Researcher: The target is a HypC/HybG/HupF family hydrogenase formation chaperone from Mailhella sp.

Target sequence: MCLAVPARISFVDPDGKARIQTGGADASMEISTILLPEPPRVGDFVIVHAGFALRVLDPQEAEESLKIFRQIAELPIDGNGSDAVHG

Starting minibinder: SPSAKNWKGFSKKIVRLLEILAQLFRQLEVAEGEEAKEIIKQIKSEVDELKEEIKKEKLSKSDRKYLEESADEMLDAVN

Modelled complex:
């Protein structure tokens, strides 16, 4: 899909699974790291598709993506600031 | 075997199949229309080959479960 939010690795299972958190939400999900060319580490940002991590972003790539995502989330889209979901 | 100790701990043949699948999934990420259909066909073929290799190899219970579940998940992702 178009604009992907980088997902941060929060836990790595020695057997090849990992958990990610998306944007600091309460929700986490299990993903497979089986398709990554190198082992991921806790704190890595990954692009996930169909339950598989496909790429590990380098730190600068991750920072730029998060910066862009934060800018989009701050746009005055609804004009309604009542239940701001801004972090 | 010389390549059994990659970072995932799998045989050379299995690692190669996983590398091919990773490439196909990355190509699928940006593919459309008939190209996507061809990539999906290739993924299914490579997953079938992966499943056959899993049957042939002596794997720990956890490795076998991980590979078998991963193969099924790859098929689910493209069906």
């Amino acid at each position: 899909m178009c604009l992907a939010v980088p997902a941060r690795i929060s836990f790595v299972d020695p057997d090849g699974k990992a958990r990610i958190q998306t944007g600091g939400a309460d929700a986490s999900m299990e993903i497979s790291t089986i398709l990554l060319p190198e082992p991921p580490r806790v704190g890595d940002f990954v692009i996930v598709h169909a339950g598989f991590a496909l790429r590990v972003l380098d730190p600068q790539e991750a920072e730029e993506s998060l910066k862009i995502f934060r800018q989009i989330a701050e746009l005055p889209i609804d004009g309604n600031g009542s239940d701001a979901v801004h972090g | 075997s010389p390549s059994a100790k990659n970072w995932k701990g799998f045989s050379k043949k299995i690692v190669r199949l996983l590398e091919i699948l990773a490439q196909l999934f990355r190509q699928l990420e940006v593919a459309e229309g008939e190209e996507a259909k061809e990539i999906i066909k290739q993924i299914k073929s490579e997953v079938d080959e992966l499943k056959e290799e899993i049957k042939k190899e002596k794997l720990s219970k956890s490795d076998r479960k991980y590979l078998e579940e991963s193969a099924d998940e790859m098929l689910d992702a493209v069906n």

All structures and binding outcomes here come from computer models, not measurements.

The first mutant combines L18V, R26I and E73Y. In the binder, Leu18 rests on target Ile34, Arg26 grazes Leu54 and Arg55, and Glu73 pairs with Lys17 and touches Phe52. Is the target predicted to be held more firmly?

Modeller: No, far less firmly, with no reliable pose. Losing the salt bridge or shortening Leu18 could contribute, but the three effects can't be separated. The starting design remains the current lead.

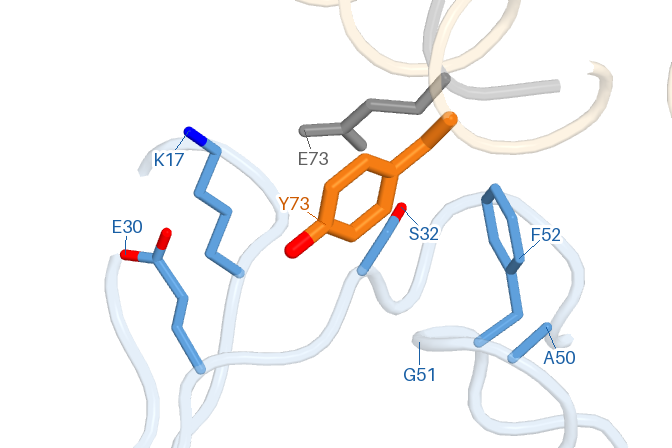
E73Y near target Lys17 and Phe52, with the old side chain gray, the new one orange and target residues blue. Here and below, any dashes link polar atoms that lie close in one sampled model; the description keeps to bonds found in a majority of the models.

Researcher: Ala22, in the binder's first helix, lies against target Leu35. Does A22F strengthen predicted binding?

Modeller: No, it gets much weaker, and the model finds no convincing arrangement. The helix probably sits too close to the target here to admit a ring.

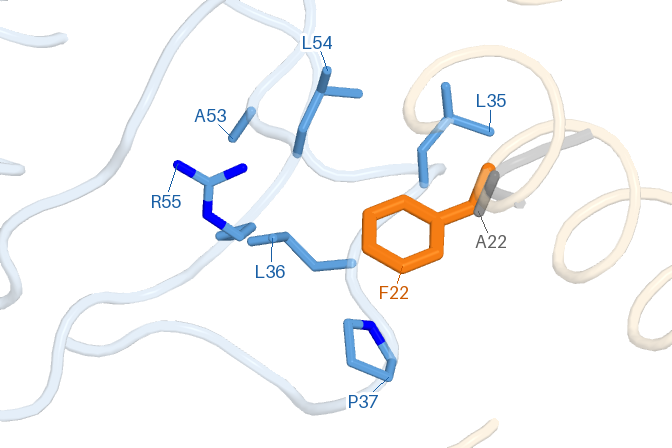
A22F overlaid on the lead's pose, near target Leu35 and Leu54.

Researcher: Ala77, in the binder's third helix, just reaches target Ala50. Does A77L push predicted affinity up or down?

Modeller: Down. The leucine packs against target Ala50 and Phe52, but binder Lys8 loses its hydrogen bonds to the backbone of Ile34 and Leu36. Bulk at one edge may disturb the fit elsewhere.

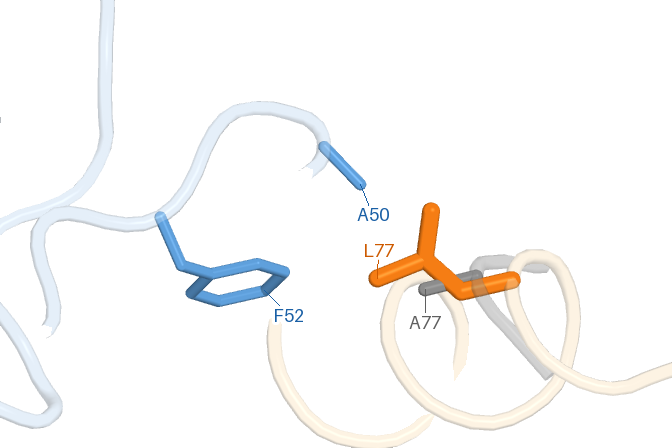
A77L beside target Ala50 and Phe52.

Researcher: Take W7R with E73K. Trp7, in the binder's N-terminal loop, lies along target Pro37 to Pro40 and hydrogen-bonds to Pro37's backbone, while Glu73 meets Lys17 and Phe52. Is the modelled hold any firmer?

Modeller: No, about as firm, so the current lead stays. Arg7 hydrogen-bonds to the target backbone from Ile34 to Leu36, as binder Lys8 lets go of that stretch. Lys73 still touches Phe52, without the salt bridge. The new bonds may offset the losses.

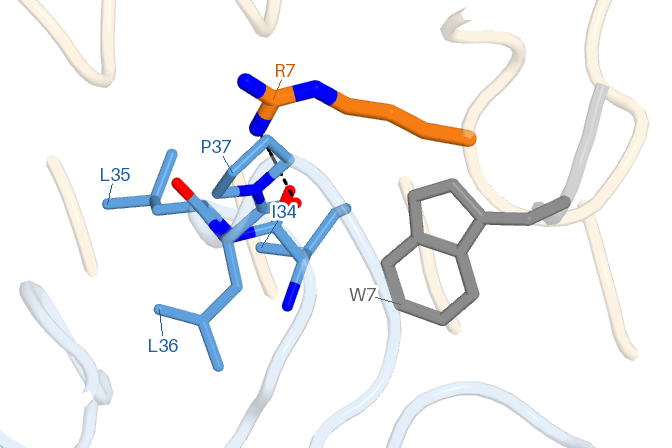
W7R beside target Ile34 to Pro37, with the old binder overlaid on the new pose.

Researcher: Binder Tyr66 covers target Gly16, Lys17 and Ile34, hydrogen-bonding to the backbone of Gly16 and Ile34. Ser70, a helical turn along, touches Ile34. Do Y66K and S70T strengthen predicted binding?

Modeller: No, it weakens. Both new residues touch target Ile34, and Lys66 reaches Asp15, but the tyrosine's hydrogen bonds are gone. The pose shifts, and although binder Ala4 and Asn6 gain contacts, Trp7 leaves target Glu38 to Pro40. The tyrosine may help position the binder, though this pair doesn't isolate it.

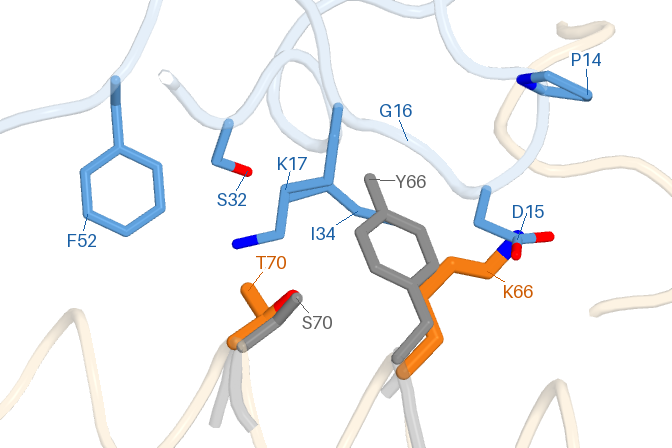
Y66K and S70T near target Asp15, Gly16, Lys17 and Ile34.

Researcher: Binder Lys8 touches target Ile34 and bonds to the backbone there and at Leu36. Glu29 skims target Ile47 and Leu54, and Ala77 skims Ala50. Which way do K8P, E29A and A77D move predicted affinity?

Modeller: Sharply down, leaving no dependable pose. Proline could distort the loop, and aspartate puts a charge beside a nonpolar patch, but no single cause can be picked out.

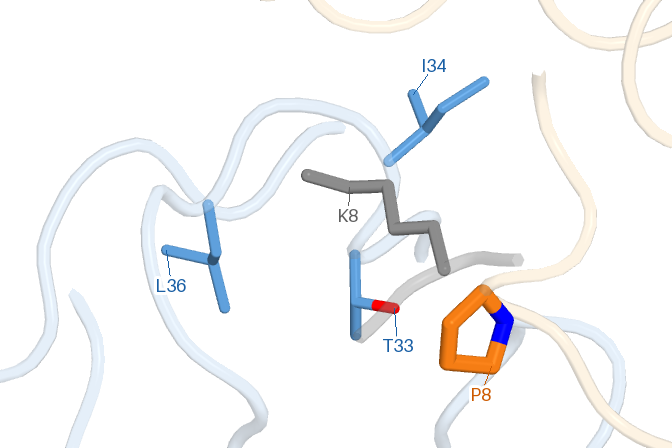
K8P overlaid on the lead's pose, near target Thr33, Ile34 and Leu36.

Researcher: K8Q alone replaces that same lysine, with its bonds to target Ile34 and Leu36. Is the target expected to be bound more firmly?

Modeller: Yes, more firmly, and this becomes the current lead. Gln8 makes no lasting target contact. Instead, binder Trp7 leaves target Glu38 to Pro40 and hydrogen-bonds to Ile34's backbone, while binder Asn6 settles against Glu38 and Pro39. Removing the lysine seems to let the loop find a better fit.

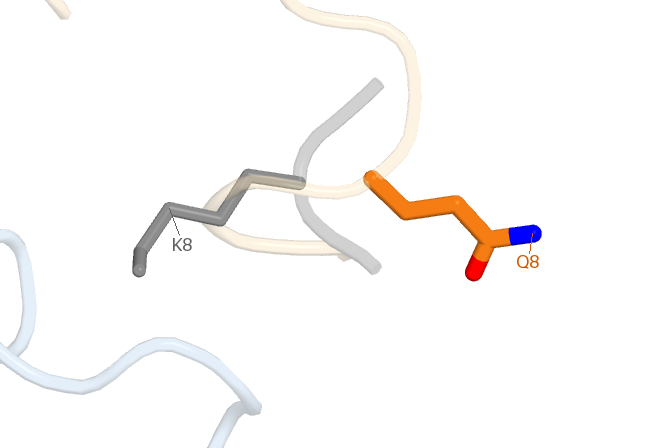
K8Q, with the old binder overlaid on the new pose and no target residue near enough to draw.

Researcher: Does A22N, at the binder alanine facing target Leu35, strengthen the modelled hold?

Modeller: No, it becomes far weaker, with no trustworthy pose. Asparagine is polar and phenylalanine nonpolar, yet both fare badly, which points to size as the shared problem.

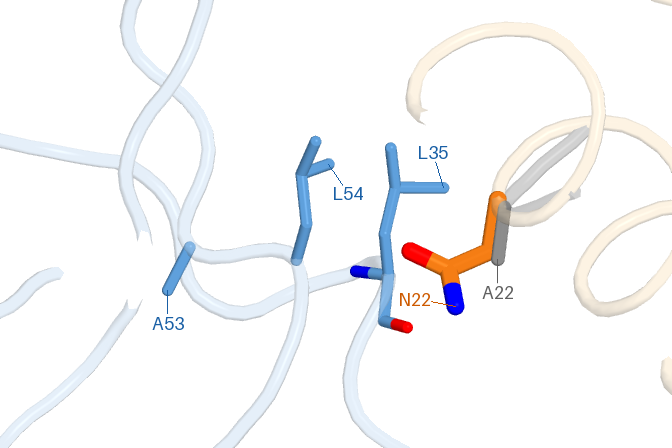
A22N overlaid on the lead's pose, near target Leu35, Ala53 and Leu54.

Researcher: Consider K5E, A22E and Y66L. Binder Lys5 brushes target Pro39, Ala22 meets Leu35, and Tyr66 now rests on Asp15, Gly16 and Ile34. Does predicted affinity rise or fall?

Modeller: It falls steeply, and no clear binding mode emerges. Another larger residue at 22 fits the crowding explanation, though either other replacement could also hurt.

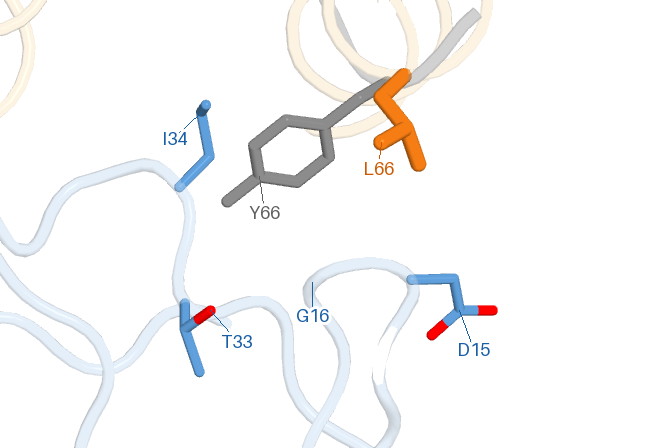
Y66L overlaid on the lead's pose, near target Asp15, Gly16 and Ile34.

Researcher: Binder Asn6 bonds to the backbone of target Thr33 and Leu36 and touches Glu38 and Pro39. Met74 lies against Ile34, Leu35 and Phe52. Do N6Y and M74G give a firmer predicted grip?

Modeller: No, a much looser one, and the binder can't be placed with confidence. Glycine removes a hydrophobic side chain and tends to destabilize helices, while tyrosine may crowd the loop. Either could be responsible.

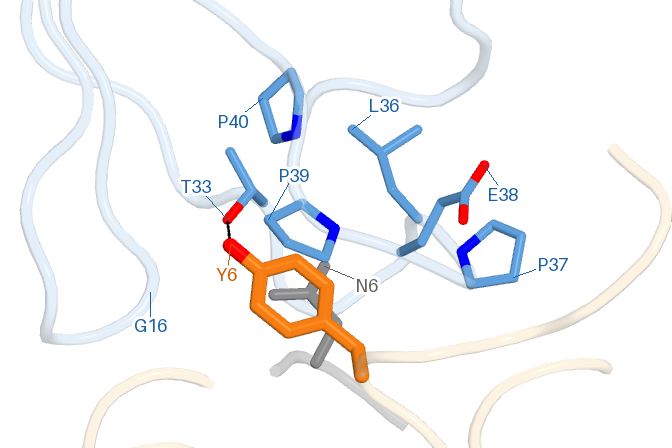
N6Y near target Thr33 and Leu36 to Pro39.

Researcher: Binder Ala4 touches target Pro14 and shares a backbone hydrogen bond with it. Trp7 lies along Leu35 to Pro37, bonding to the backbone of Ile34, Leu36 and Pro37, and Ser70 meets Ile34. Do A4V, W7Y and S70W strengthen predicted binding?

Modeller: No, it weakens greatly, and the pose is uncertain. Tryptophan may not fit where serine did, and tyrosine may not reproduce Trp7's contacts, but the effects are entangled.

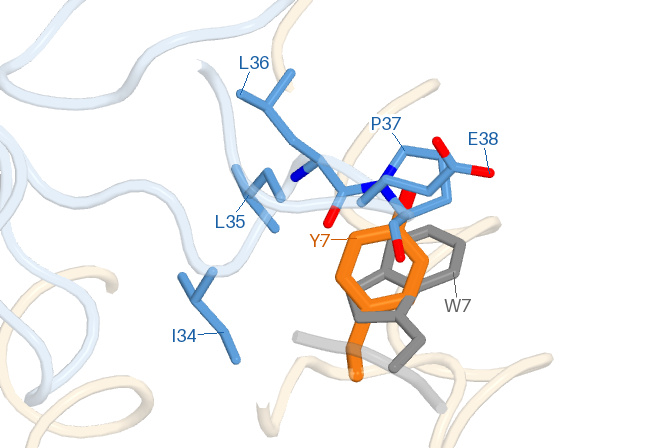
W7Y overlaid on the lead's pose, near target Ile34 to Glu38.

Researcher: Binder Leu18 sits against target Ile34. Does L18F send expected affinity up or down?

Modeller: Down. The ring only skims target Ile34 and Leu35, and binder Met74 loses its contact with Leu35. Both residues are hydrophobic, so leucine's advantage is probably shape.

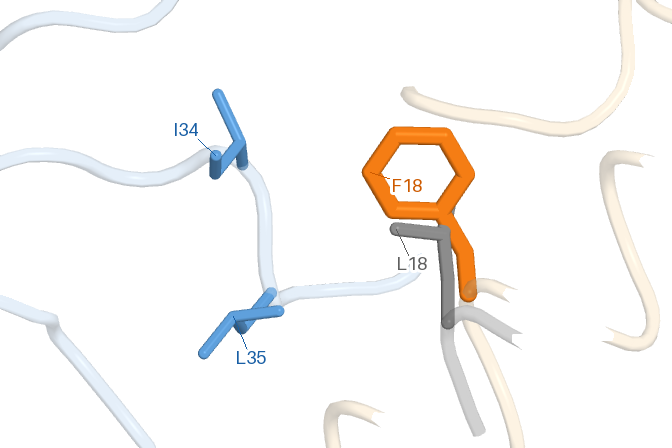
L18F beside target Ile34 and Leu35.

Researcher: Binder Glu29 now touches target His49. Does E29D leave the target more firmly bound in the model?

Modeller: No, about equally, so it isn't kept. Asp29 hydrogen-bonds to target His49 and touches both it and Leu54. The contacts alone don't explain why this brings no gain.

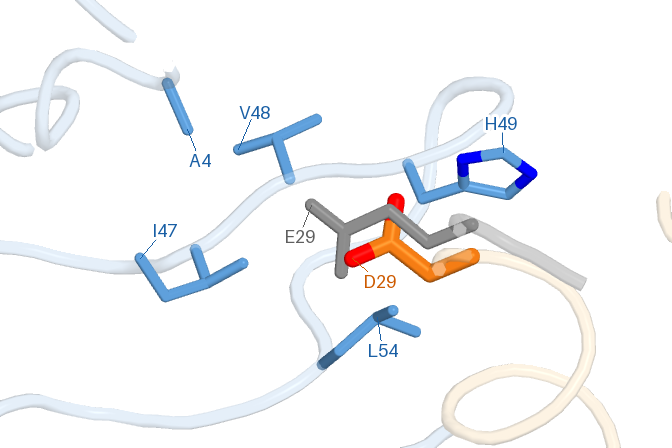
E29D near target Ile47, His49 and Leu54.

Researcher: Another mutant has A4P, N6S and E29K. Binder Ala4 meets target Pro14, Asn6 contacts Thr33, Leu36, Glu38 and Pro39, and Glu29 touches His49. Is binding predicted to strengthen?

Modeller: Yes, and all three enter the current lead. Pro4 rests on target Pro39, while Ser6 only grazes Pro37 to Pro39. Binder Pro2 gains target Pro14, and Lys5 gains Asp15 and Gly16. Lys29 lies along target Ile47 and His49 and hydrogen-bonds to Val48's backbone, a plausible use of a long chain with a donor tip. The gain could come from there, from the loop, or both.

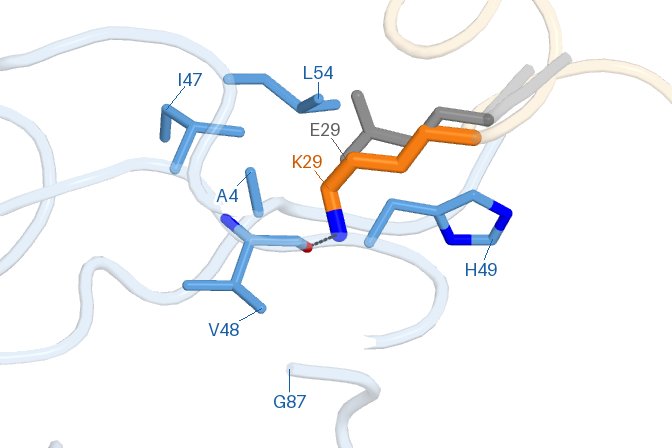
E29K beside target Ile47, Val48 and His49.

Researcher: Binder Pro4 touches target Pro39, Leu67 hardly reaches Ile34, and Glu73 pairs with Lys17. Where do P4V, L67I and E73K take predicted affinity?

Modeller: Far down. Val4 touches target Val12, Pro14, Gly16 and Pro39, and Ile67 stays marginal. Lys73 pairs with target Glu30 but sits near the like charge of Lys17. Repulsion may contribute, although E73K was tolerated alongside W7R, so it can't simply take the blame.

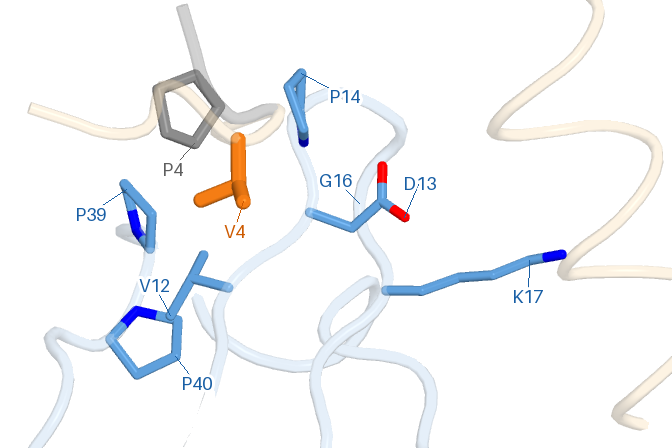
P4V near target Val12, Pro14, Gly16 and Pro39.

Researcher: P4Y replaces that proline facing target Pro39. It comes with R26M, where the binder's arginine touches target Leu54 and bonds to its backbone. Is the predicted hold firmer?

Modeller: Yes, and both join the current lead. Tyr4 spreads over target Val12, Asp13, Pro14 and Pro39. Met26 gives up the hydrogen bond but packs against Ile47, Leu54 and Arg55. A flexible, nonpolar chain plausibly suits that largely hydrophobic strand surface.

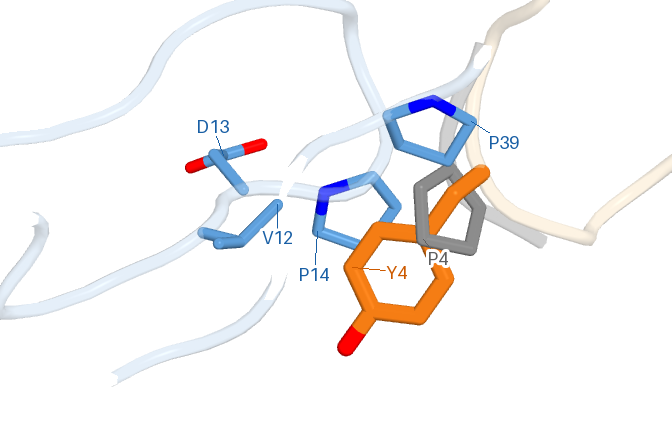
P4Y beside target Val12, Asp13, Pro14 and Pro39.

Researcher: Does Y4A, removing the binder ring that covers target Val12 to Pro14 and Pro39, strengthen modelled binding?

Modeller: No, it stays roughly where it was, and the current lead keeps Tyr4. Ala4 touches only target Pro39, so the ring's extra contacts seem to add little. That hints that Met26 supplied the previous gain, though R26M is never tested alone.

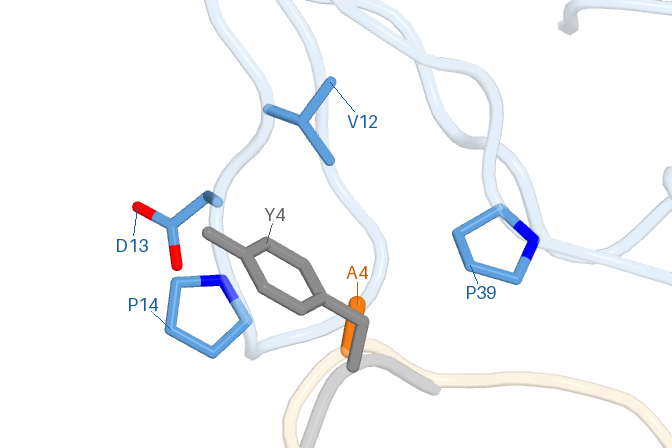
Y4A near target Val12, Asp13, Pro14 and Pro39.

Researcher: Binder Ser70 meets target Ile34, and Ala77 lightly touches Ala50 and Phe52. Do S70K and A77I raise or lower predicted affinity?

Modeller: They lower it greatly, and no credible pose remains. Both enlarge small residues on the third helix, so crowding is a reasonable guess.

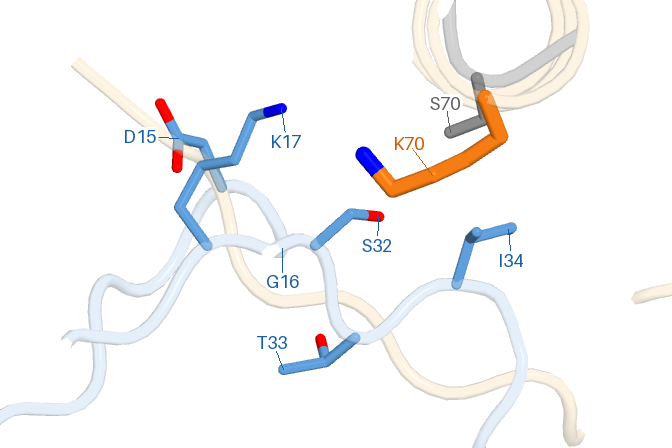
S70K overlaid on the lead's pose, near target Lys17, Ser32 and Ile34.

Researcher: Which design comes out best overall?

Modeller: The one carrying A4Y, N6S, K8Q, R26M and E29K relative to the start. It is predicted to bind far better than the starting design, with a confidently modelled interface.

Final sequence: SPSYKSWQGFSKKIVRLLEILAQLFMQLKVAEGEEAKEIIKQIKSEVDELKEEIKKEKLSKSDRKYLEESADEMLDAVN

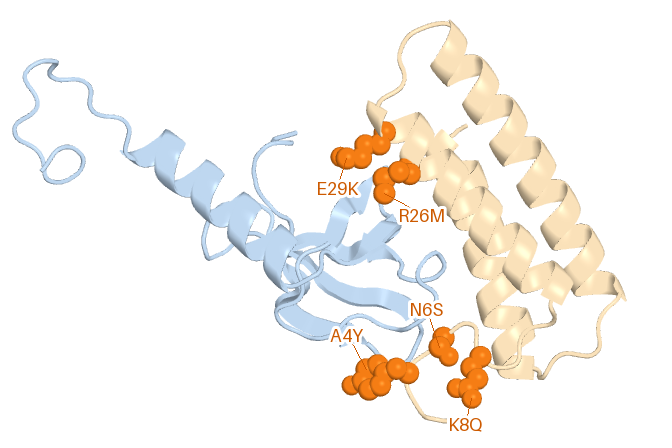
The final complex, with the target pale blue, the binder pale orange and side chains that differ from the start as orange spheres.

Researcher: What does this target want from a binder?

Modeller: The predictions favor hydrophobic cover for target Ile34, Leu35, Phe52 and Leu54, provided by binder Leu18, Phe25 and Met74, although Phe25 is never varied. Over the neighboring strands, they favor long, flexible side chains: methionine at 26, and lysine at 29 reaching the backbone of target Val48.

The target's exposed loop backbone takes hydrogen bonds from binder Trp7 and Tyr66, and its Lys17 pairs with binder Glu73, though arginine at 7 with lysine at 73 does about as well. Glutamine is preferred to lysine at binder position 8, apparently through the loop's fit, while position 4 accepts tyrosine or alanine.

Above all, the predictions discourage added bulk at close contacts. Keep alanine at binder positions 22 and 77, and leucine rather than phenylalanine at 18. Serine also looks safest at 70, though its replacements all come with other changes.